This site on an FAD dependent oxidoreductase domain-containing protein from Actinomycetes poses a mixed chemical problem. A binder meets an exposed strand edge with backbone groups free to hydrogen-bond, a helix bearing nonpolar side chains beside an aspartate, and arginines on either flank.

Target sequence: MTAELAVVGGGIVGCFTAYEAARAGRRVTLLERTAVAAGATAWSAGISFPLGRTPAHRRLVRLAADGYDRLAGTGGAQFLRALRIVYVVRRSGLDEFRERVVGAAVRPVTDEERDGVERLLPGVRIGAEEVLVALDGRGFAVDAGGLAGWLAGQVDVHTGQDITSVTRDGDGYRLTAGDTEWSTDQVVLATGPWTGPRPRSSLRVKRIAALHADLDTGPGDLVVSFVDDDLFFLPRPGDTTLVSFYRDVWDVDPADVDGRADTEDLRQGREAVHRRCPAAAGAITGGRAFCDAYTPGRLPLVTGYGPGLVRVHGGSGSGVRFAPGLATDALALVRTSEHPVAGR

Starting minibinder, 92 residues: LEDALKRLVILVSDGADSIKIEIDYDEDDDYVTVIARTDEAVFAIEIPKDDLGGMDVDDLRDEAEDVDYGDFEVENIELDDDGIVTVYLKRK

Predicted starting complex, target first:
């Protein structure tokens, strides 16, 4: 089997990479071990905050926004929805929060937005030292599983391809999946928390958990984020509200994470929610868990391993929101001697 | 080595006035790590030592100094006791 570019990994990053390469006229093949969007993509909240901790994160926010904008007018756009996000921020931290914002101005919430917060979280506890703000530009949610499936459908995708070997073969590469061999000029590895051919020792796999809550979401587009708690509430149309909270569990084996929240996830998440809103804590009905690989600085990495061999790794819980930006960087690095092309 | 350095500079250079490149020659590894960074971008390439034709760290420093970095020029180049060559580039 022969291709110009092989993309390994059918999560959202791999799907975007293959899609963008095909749009640029490259002959690309997407290779997935099991099923498209089966890993972290399937369990992700899919929310994209227009915020970045560092200038490098903020660049990825901008690149990702450009990539998501390219879906306009395609069938892929159906998987995006605009959100109104209310941020609860300590007054003393507001300047630092403003520095993280990309492409928007910080404003006070409207009365309608304040009413929406109380509707979602009856009796919510907000301290005298806290303010509620919103951004003129809005965040958005991605149906990451649906979008990954749509993107994969636009390219030559092969599932059931567990790539266990990538070796240099002349000016290109040979990839092996059981009895099947693939011959390609270039390779992008986007395998999520799995190690791949050259794992970096600084990456750690973290458990990520979120809870499900039956809340009164009204129109269903209002998110509440407690910035200093690392806690947010994401309504989902026709489904429970997703509650993201801080879960400090590291060095997990991806095979041991079965998609369900465990007893400690539920206990810690309920406690975090209860501190802000006892009524919402009482509405929790369950949860979910998955994992992702993290860098020390929470910045995903794009690393070259030879001419035309690139890995995207260390998604750090941001793989979905950064996916088009990471695809852009991966495709830029995987080129070895190409001249710049129009419409890059 | 030269191709990697030029490539990384192109990738990180958008809007930058300065670039920092680190070439990490670790005698215990079978590859050399090249990292280019600005405030907004970081890219890395690992080069197998077999592809470097027997260059030692002094050879890497000397080659890195001679590269044509396009819109950038070498402001300073250092080799530390840990085997890291650091190239400081400034926009011309």
């Amino acid at each position: 089997m022969t291709a110009e570019l092989a993309v390994v990994g059918g999560g959202i990053v791999g799907c975007f990479t293959a899609y963008e390469a095909a749009r640029a006229g490259r002959r690309v093949t997407l290779l997935e071990r099991t099923a498209v969007a089966a890993g972290a993509t399937a369990w992700s909240a899919g929310i994209s905050f227009p915020l970045g901790r560092t200038p490098a994160h903020r660049r990825l926010v901008r690149l990702a926004a450009d990539g998501y904008d390219r879906l306009a007018g395609t069938g892929g756009a159906q998987f995006l929805r605009a959100l109104r996000i209310v941020y609860v921020v300590r007054r003393s931290g507001l300047d630092e929060f403003r520095e993280r914002v990309v492409g928007a101005a910080v404003r006070p919430v409207t009365d309608e937005e304040r009413d929406g917060v109380e509707r979602l979280l009856p009796g919510v506890r907000i301290g005298a030292e806290e303010v509620l703000v919103a951004l003129d530009g809005r965040g958005f949610a991605v149906d990451a599983g649906g979008l990954a499936g749509w993107l994969a459908g636009q390219v030559d995708v092969h599932t059931g391809q567990d790539i266990t070997s990538v070796t240099r073969d002349g000016d290109g590469y040979r990839l092996t999946a059981g009895d099947t061999e693939w011959s390609t000029d270039q390779v992008v590895l986007a395998t999520g928390p799995w190690t791949g051919p050259r794992p970096r020792s600084s990456l750690r796999v973290k458990r990520i958990a979120a809870l499900h809550a039956d809340l009164d979401t009204g129109p269903g587009d209002l998110v509440v984020s407690f910035v200093d708690d690392d806690l947010f509430f994401l309504p989902r149309p026709g489904d429970t509200t997703l509650v993201s909270f801080y879960r400090d569990v590291w060095d997990v084996d991806p095979a041991d994470v079965d998609g369900r929240a465990d007893t400690e996830d539920l206990r810690q998440g309920r406690e975090a929610v209860h501190r802000r809103c006892p009524a919402a804590a009482g509405a929790i009905t369950g949860g979910r868990a998955f994992c992702d690989a993290y860098t020390p600085g929470r910045l995903p990495l794009v690393t070259g391993y030879g001419p035309g061999l690139v890995r995207v790794h260390g998604g750090s819980g941001s793989g979905v929101r950064f996916a088009p930006g990471l695809a852009t960087d991966a495709l830029a690095l995987v080129r070895t001697s190409e001249h710049p092309v129009a419409g890059r | 080595l030269e191709d990697a350095l030029k490539r990384l500079v192109i990738l990180v250079s958008d809007g930058a006035d300065s670039i920092k490149i680190e070439i990490d020659y670790d005698e215990d590894d079978d590859y050399v790590t090249v990292i280019a960074r600005t405030d907004e971008a970081v890219f890395a390439i690992e080069i197998p030592k077999d592809d470097l034709g027997g260059m030692d760290v002094d050879d890497l420093r000397d080659e890195a100094e001679d590269v044509d970095y396009g819109d950038f020029e070498v402001e300073n180049i250092e080799l530390d006791d840990d085997g890291i060559v650091t190239v400081y580039l400034k926009r011309k």

All structures and binding effects here come from computation, not from measurement. Each trial changes the parent, meaning the best binder so far, and changes carry forward only where stated.

## Trial 1: Y31→W

Binder Y31, on strand 2, only grazes target R198. For binding to the target, Y31→W is predicted to be neutral. The tryptophan rests against R198, but the fuller contact apparently adds little.

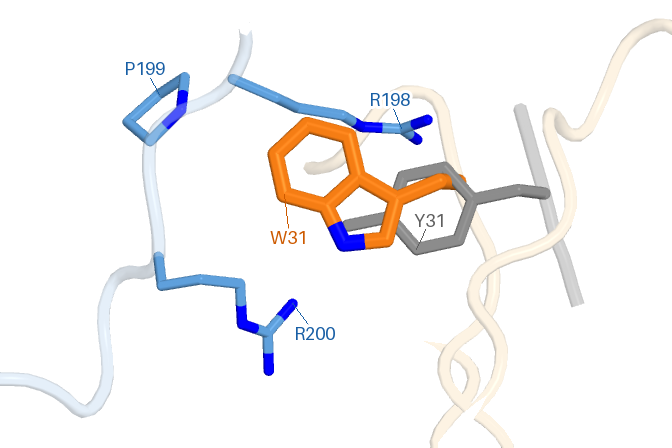
Y31→W near target R198, P199 and R200, with the old side chain gray, the new one orange and target residues blue. Here and below, any dashes link polar atoms that lie close in one sampled model; the text goes by what most predictions agree on, which may be fewer bonds.

## Trial 2: V74→I

Binder V74, on strand 4, has no lasting contact with the target. The V74→I variant should bind about as well as the parent. Isoleucine also stays off the interface, which probably explains the tie.

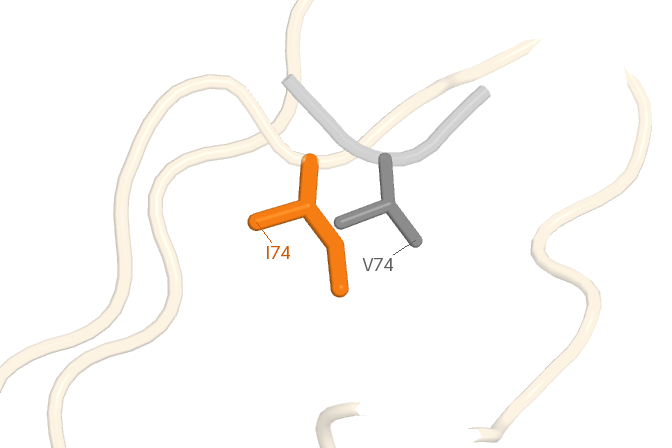
V74→I, with no target residue close enough to draw.

## Trial 3: F43→Y

Binder F43, on strand 3, lies against target D329 and L333. The affinity prediction for F43→Y is a steep decline from the parent. No reliable bound arrangement emerges. The added hydroxyl may crowd a snug site or be costly to bury.

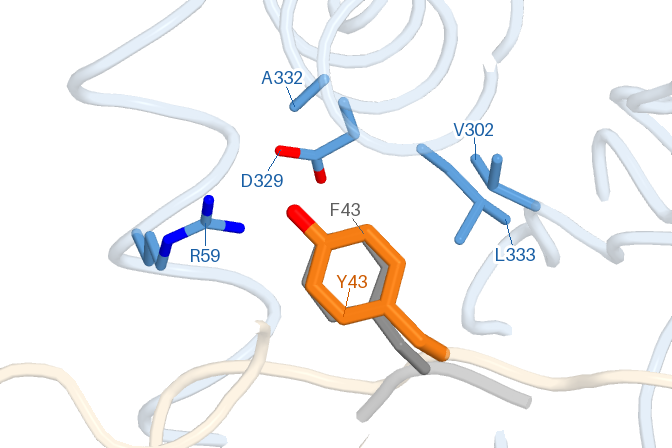
F43→Y among target R59, V302, D329, A332 and L333.

## Trial 4: E40→D and A41→E

Binder loop residue E40 touches target P55 and R59 and forms a salt bridge with target R62, while binder A41, on strand 3, touches the same R59. Following these changes, the target is expected to be bound far worse than by the parent. The binder cannot be placed with confidence. The shorter aspartate might miss the salt bridge, but either change could be responsible.

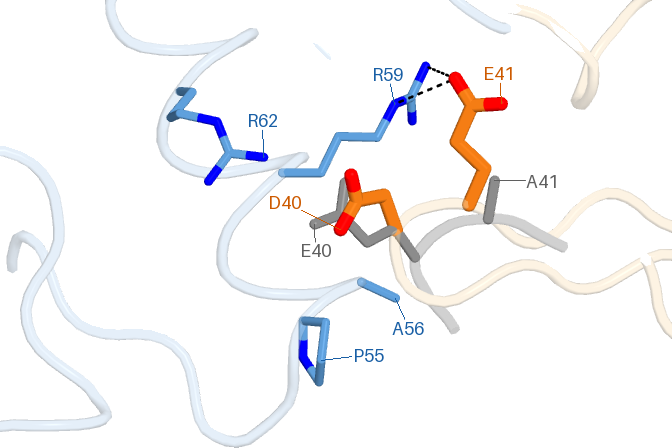
E40→D and A41→E near target P55, A56, R59 and R62.

## Trial 5: E40→P and E46→K

Binder E40 pairs with target R62. Binder E46, on strand 3, forms salt bridges with target R198 and R200, touches Y305 and makes a backbone hydrogen bond with G304. In predicted binding, the double variant is impaired. Its position on the target is uncertain. Removing two acids that face arginines is a plausible cause, though their effects are not separated.

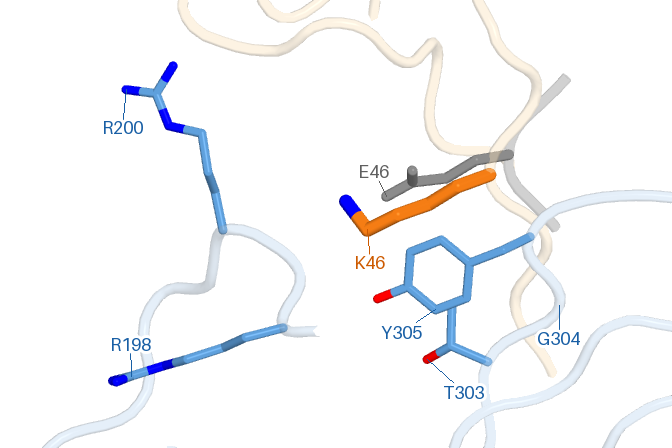
E46→K near target R198, R200, T303, G304 and Y305.

## Trial 6: R7→G

Binder R7, on helix 1, makes no persistent target contact. For modelled binding, R7→G is neutral. The glycine brushes target T336, while binder I45 loses contact with target L333 and binder E46 loses its salt bridge to target R198. These losses seem tolerable.

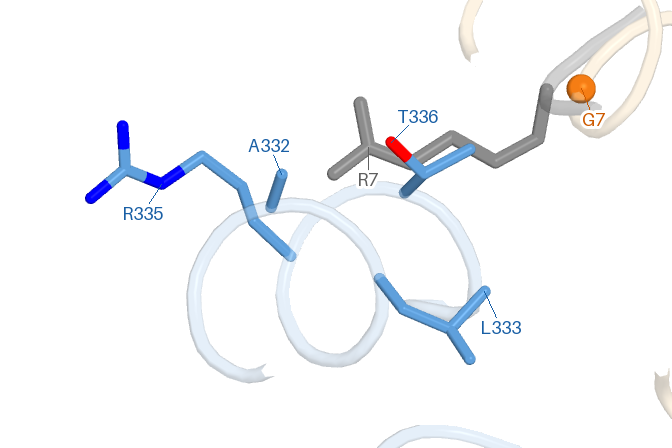
R7→G near target A332, L333, R335 and T336.

## Trial 7: F43→L and D51→G

Binder F43 sits on target D329 and L333, and binder loop residue D51 just reaches target R168. This variant should bind far less tightly than the parent. It has no dependable modelled placement. Leucine may fill the ring's space poorly, although the glycine could also contribute.

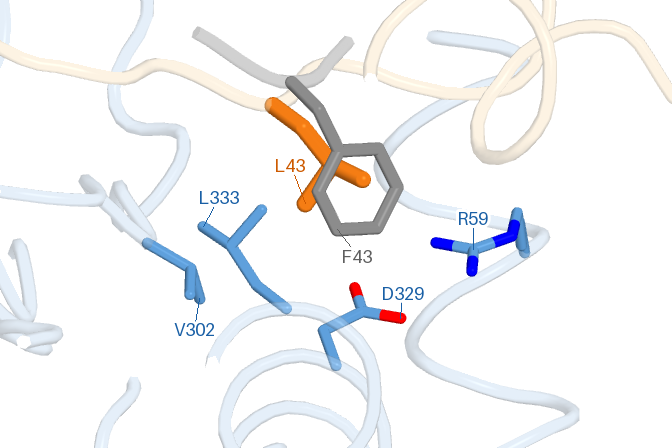
F43→L among target R59, V302, D329 and L333.

## Trial 8: A41→R

Binder A41 lies against target R59. The affinity prediction for A41→R is a large improvement, and the variant becomes the parent. The new arginine also contacts target R59, and binder F43 gains contact with target V302. Better packing may outweigh the repulsion between neighbouring positive charges, but the contacts do not fully explain so large a gain.

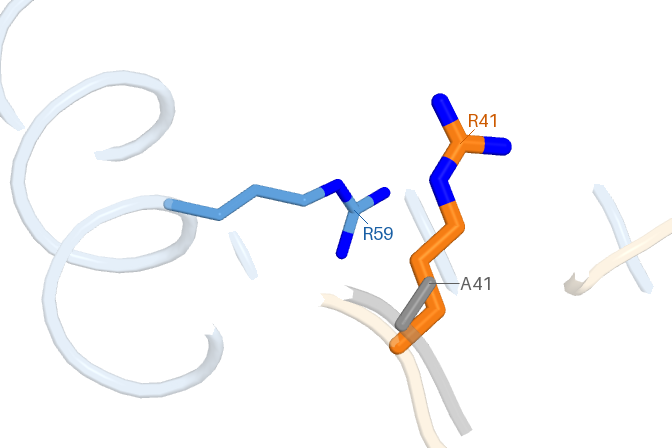
A41→R beside target R59.

## Trial 9: F43→M and D82→Q

Binder F43 now touches target V302, D329 and L333, while binder loop residue D82 has no regular target partner. Following these changes, the target is predicted to be bound much worse than by the parent. Methionine keeps only the D329 contact. Binder Y31 gains a hydrogen bond to target R198, and binder R41 a salt bridge to target D329. Lost nonpolar packing probably outweighs both, though F43→M is not tested alone.

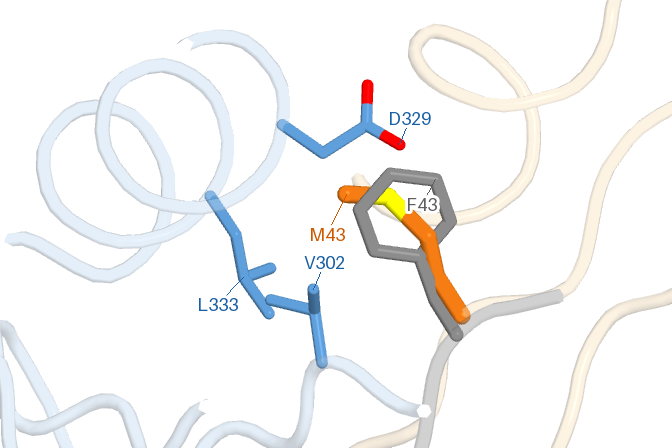
F43→M near target V302, D329 and L333.

## Trial 10: A44→G

Binder A44, on strand 3, makes backbone hydrogen bonds with target V302 and G304 and rests on T303. Binding-wise, the A44→G variant is modelled as impaired. The hydrogen bonds survive, but the T303 contact goes, as do binder E40's packing on target R59 and binder E46's salt bridge to target R198. The methyl group likely both supplies packing and steadies the strand.

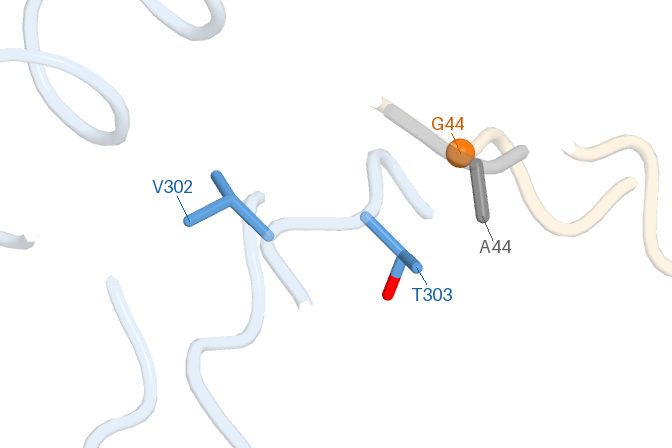
A44→G beside target V302 and T303.

## Trial 11: F43→R

The ring of binder F43 contacts target V302, D329 and L333. For binding to the target, F43→R is predicted to be strongly detrimental. No convincing complex results. Although arginine could in principle pair with D329, its charge probably suits the nonpolar neighbours poorly.

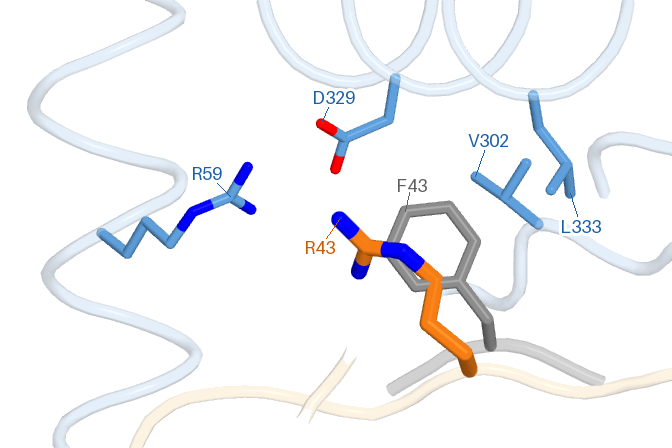
F43→R among target R59, V302, D329 and L333.

## Trial 12: I10→Y and D39→E

Binder I10, on helix 1, has no stable target contact. Binder loop residue D39 touches target P55 and shares a backbone hydrogen bond with target A56. The double variant should bind more tightly than the parent, and both changes carry forward. The tyrosine reaches target T336, while the glutamate keeps the P55 contact without the hydrogen bond. The new packing may help, but neither change is isolated.

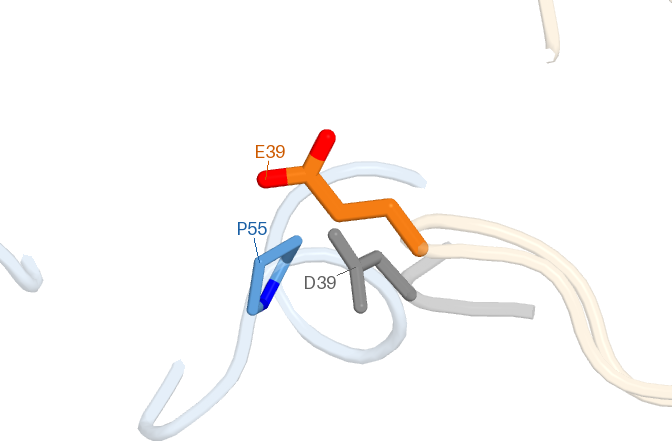
D39→E beside target P55.

## Trial 13: Y10→T and E46→D

Binder Y10 leans on target T336, and binder E46 touches target T303 and Y305 while bonding to the G304 backbone. Computed affinity shows a large decline from the parent. The aspartate keeps those contacts and adds a salt bridge to target R200, but the binder shifts, and its residues 7, 10 and 11 all lose T336. Loosening of helix 1 is a likely cause, and either change could trigger it.

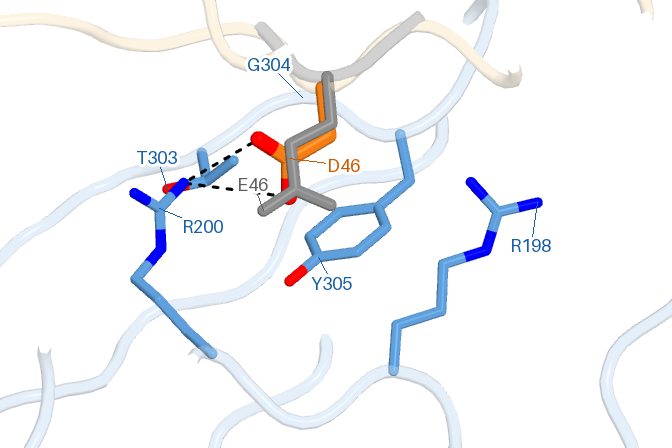
E46→D near target R198, R200, T303, G304 and Y305.

## Trial 14: L11→Y and D29→L

Binder L11, on helix 1, nestles against target A332, L333 and T336, whereas binder loop residue D29 has no sustained target contact. After these changes, the target is expected to be bound far worse than by the parent. The bound geometry is unresolved. Tyrosine may be too bulky between the helices, though leucine might also disturb the loop.

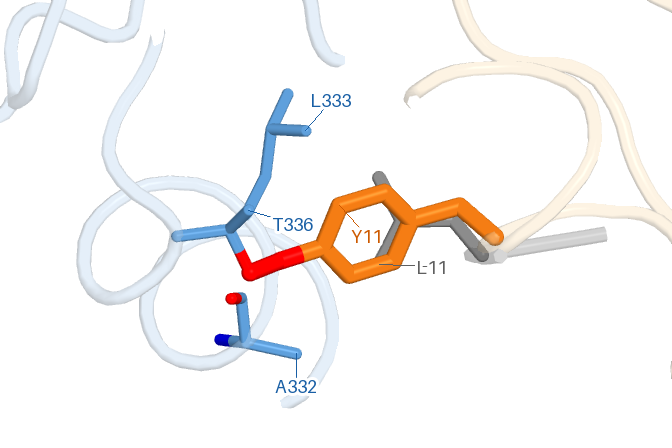
L11→Y near target A332, L333 and T336.

## Trial 15: D14→P and T33→S

Neither binder D14, in a loop, nor binder T33, on strand 2, holds a target contact. In predicted binding, the variant is improved, and it becomes the parent. Neither new residue engages the target, so contacts do not explain the gain. Proline might stiffen the loop, but the credit cannot be assigned.

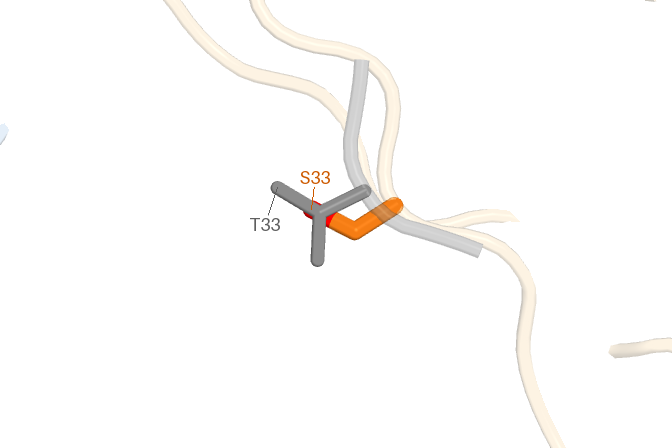
T33→S, with no target residue near enough to show.

## Trial 16: R61→K and V85→I

Binder R61, on helix 2, and binder V85, on strand 5, lack consistent target contacts. For binding to the target, the pair is computed to be neutral. Both replacements are conservative and remain outside the interface, which likely accounts for the result.

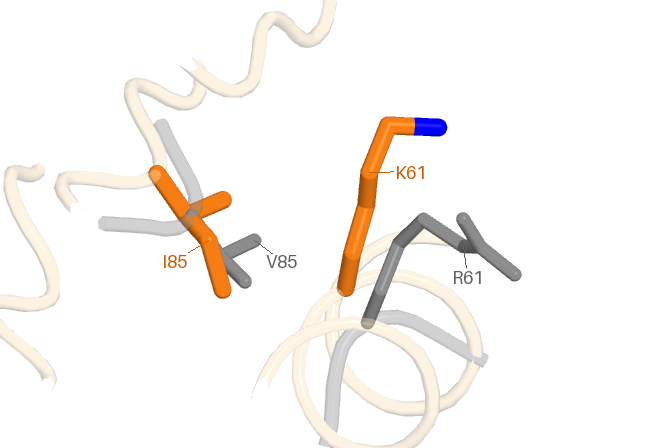
R61→K and V85→I, with no target residue close enough to draw.

## What the target wants

The best design comes from trial 15 and carries I10→Y, D14→P, T33→S, D39→E and A41→R. It is predicted to bind far better than the start, with a confidently modelled interface.

Final sequence: LEDALKRLVYLVSPGADSIKIEIDYDEDDDYVSVIARTEERVFAIEIPKDDLGGMDVDDLRDEAEDVDYGDFEVENIELDDDGIVTVYLKRK

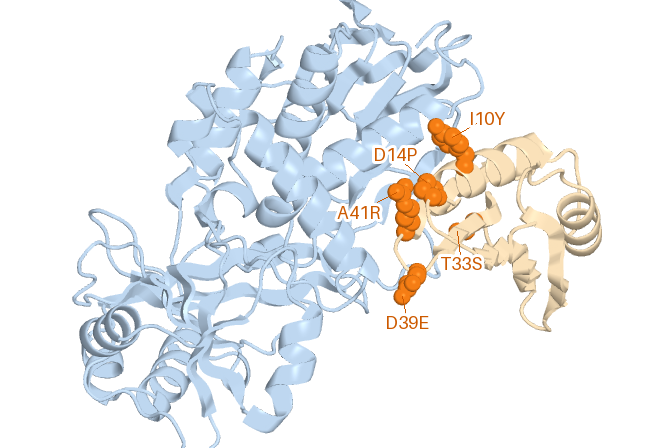
The final complex, with the target pale blue, the binder pale orange and side chains that differ from the start as orange spheres.

The predictions favor a binder strand paired with the target's strand edge, with binder A44 and E46 making backbone bonds to target G304, and A44 also to V302. Alanine is preferred over glycine at binder position 44. Position 43 favors phenylalanine, set against target V302, D329 and L333. Alongside, binder R7, Y10 and L11 gather around target T336, although R7 appears dispensable in the starting design.

On the flanks, the favored design offers acids to arginines: binder E40 to target R62, binder E46 to target R198, and binder D24 and D26 to target R200. Charge matching alone is an incomplete guide, since arginine at binder position 41 is strongly favored over alanine despite lying beside target R59.

The predictions argue most consistently against replacing binder F43, where every variant tried fares far worse. They also disfavor variants that enlarge binder L11 or that shorten or remove the acids at binder positions 40 and 46, although that evidence comes only from paired changes.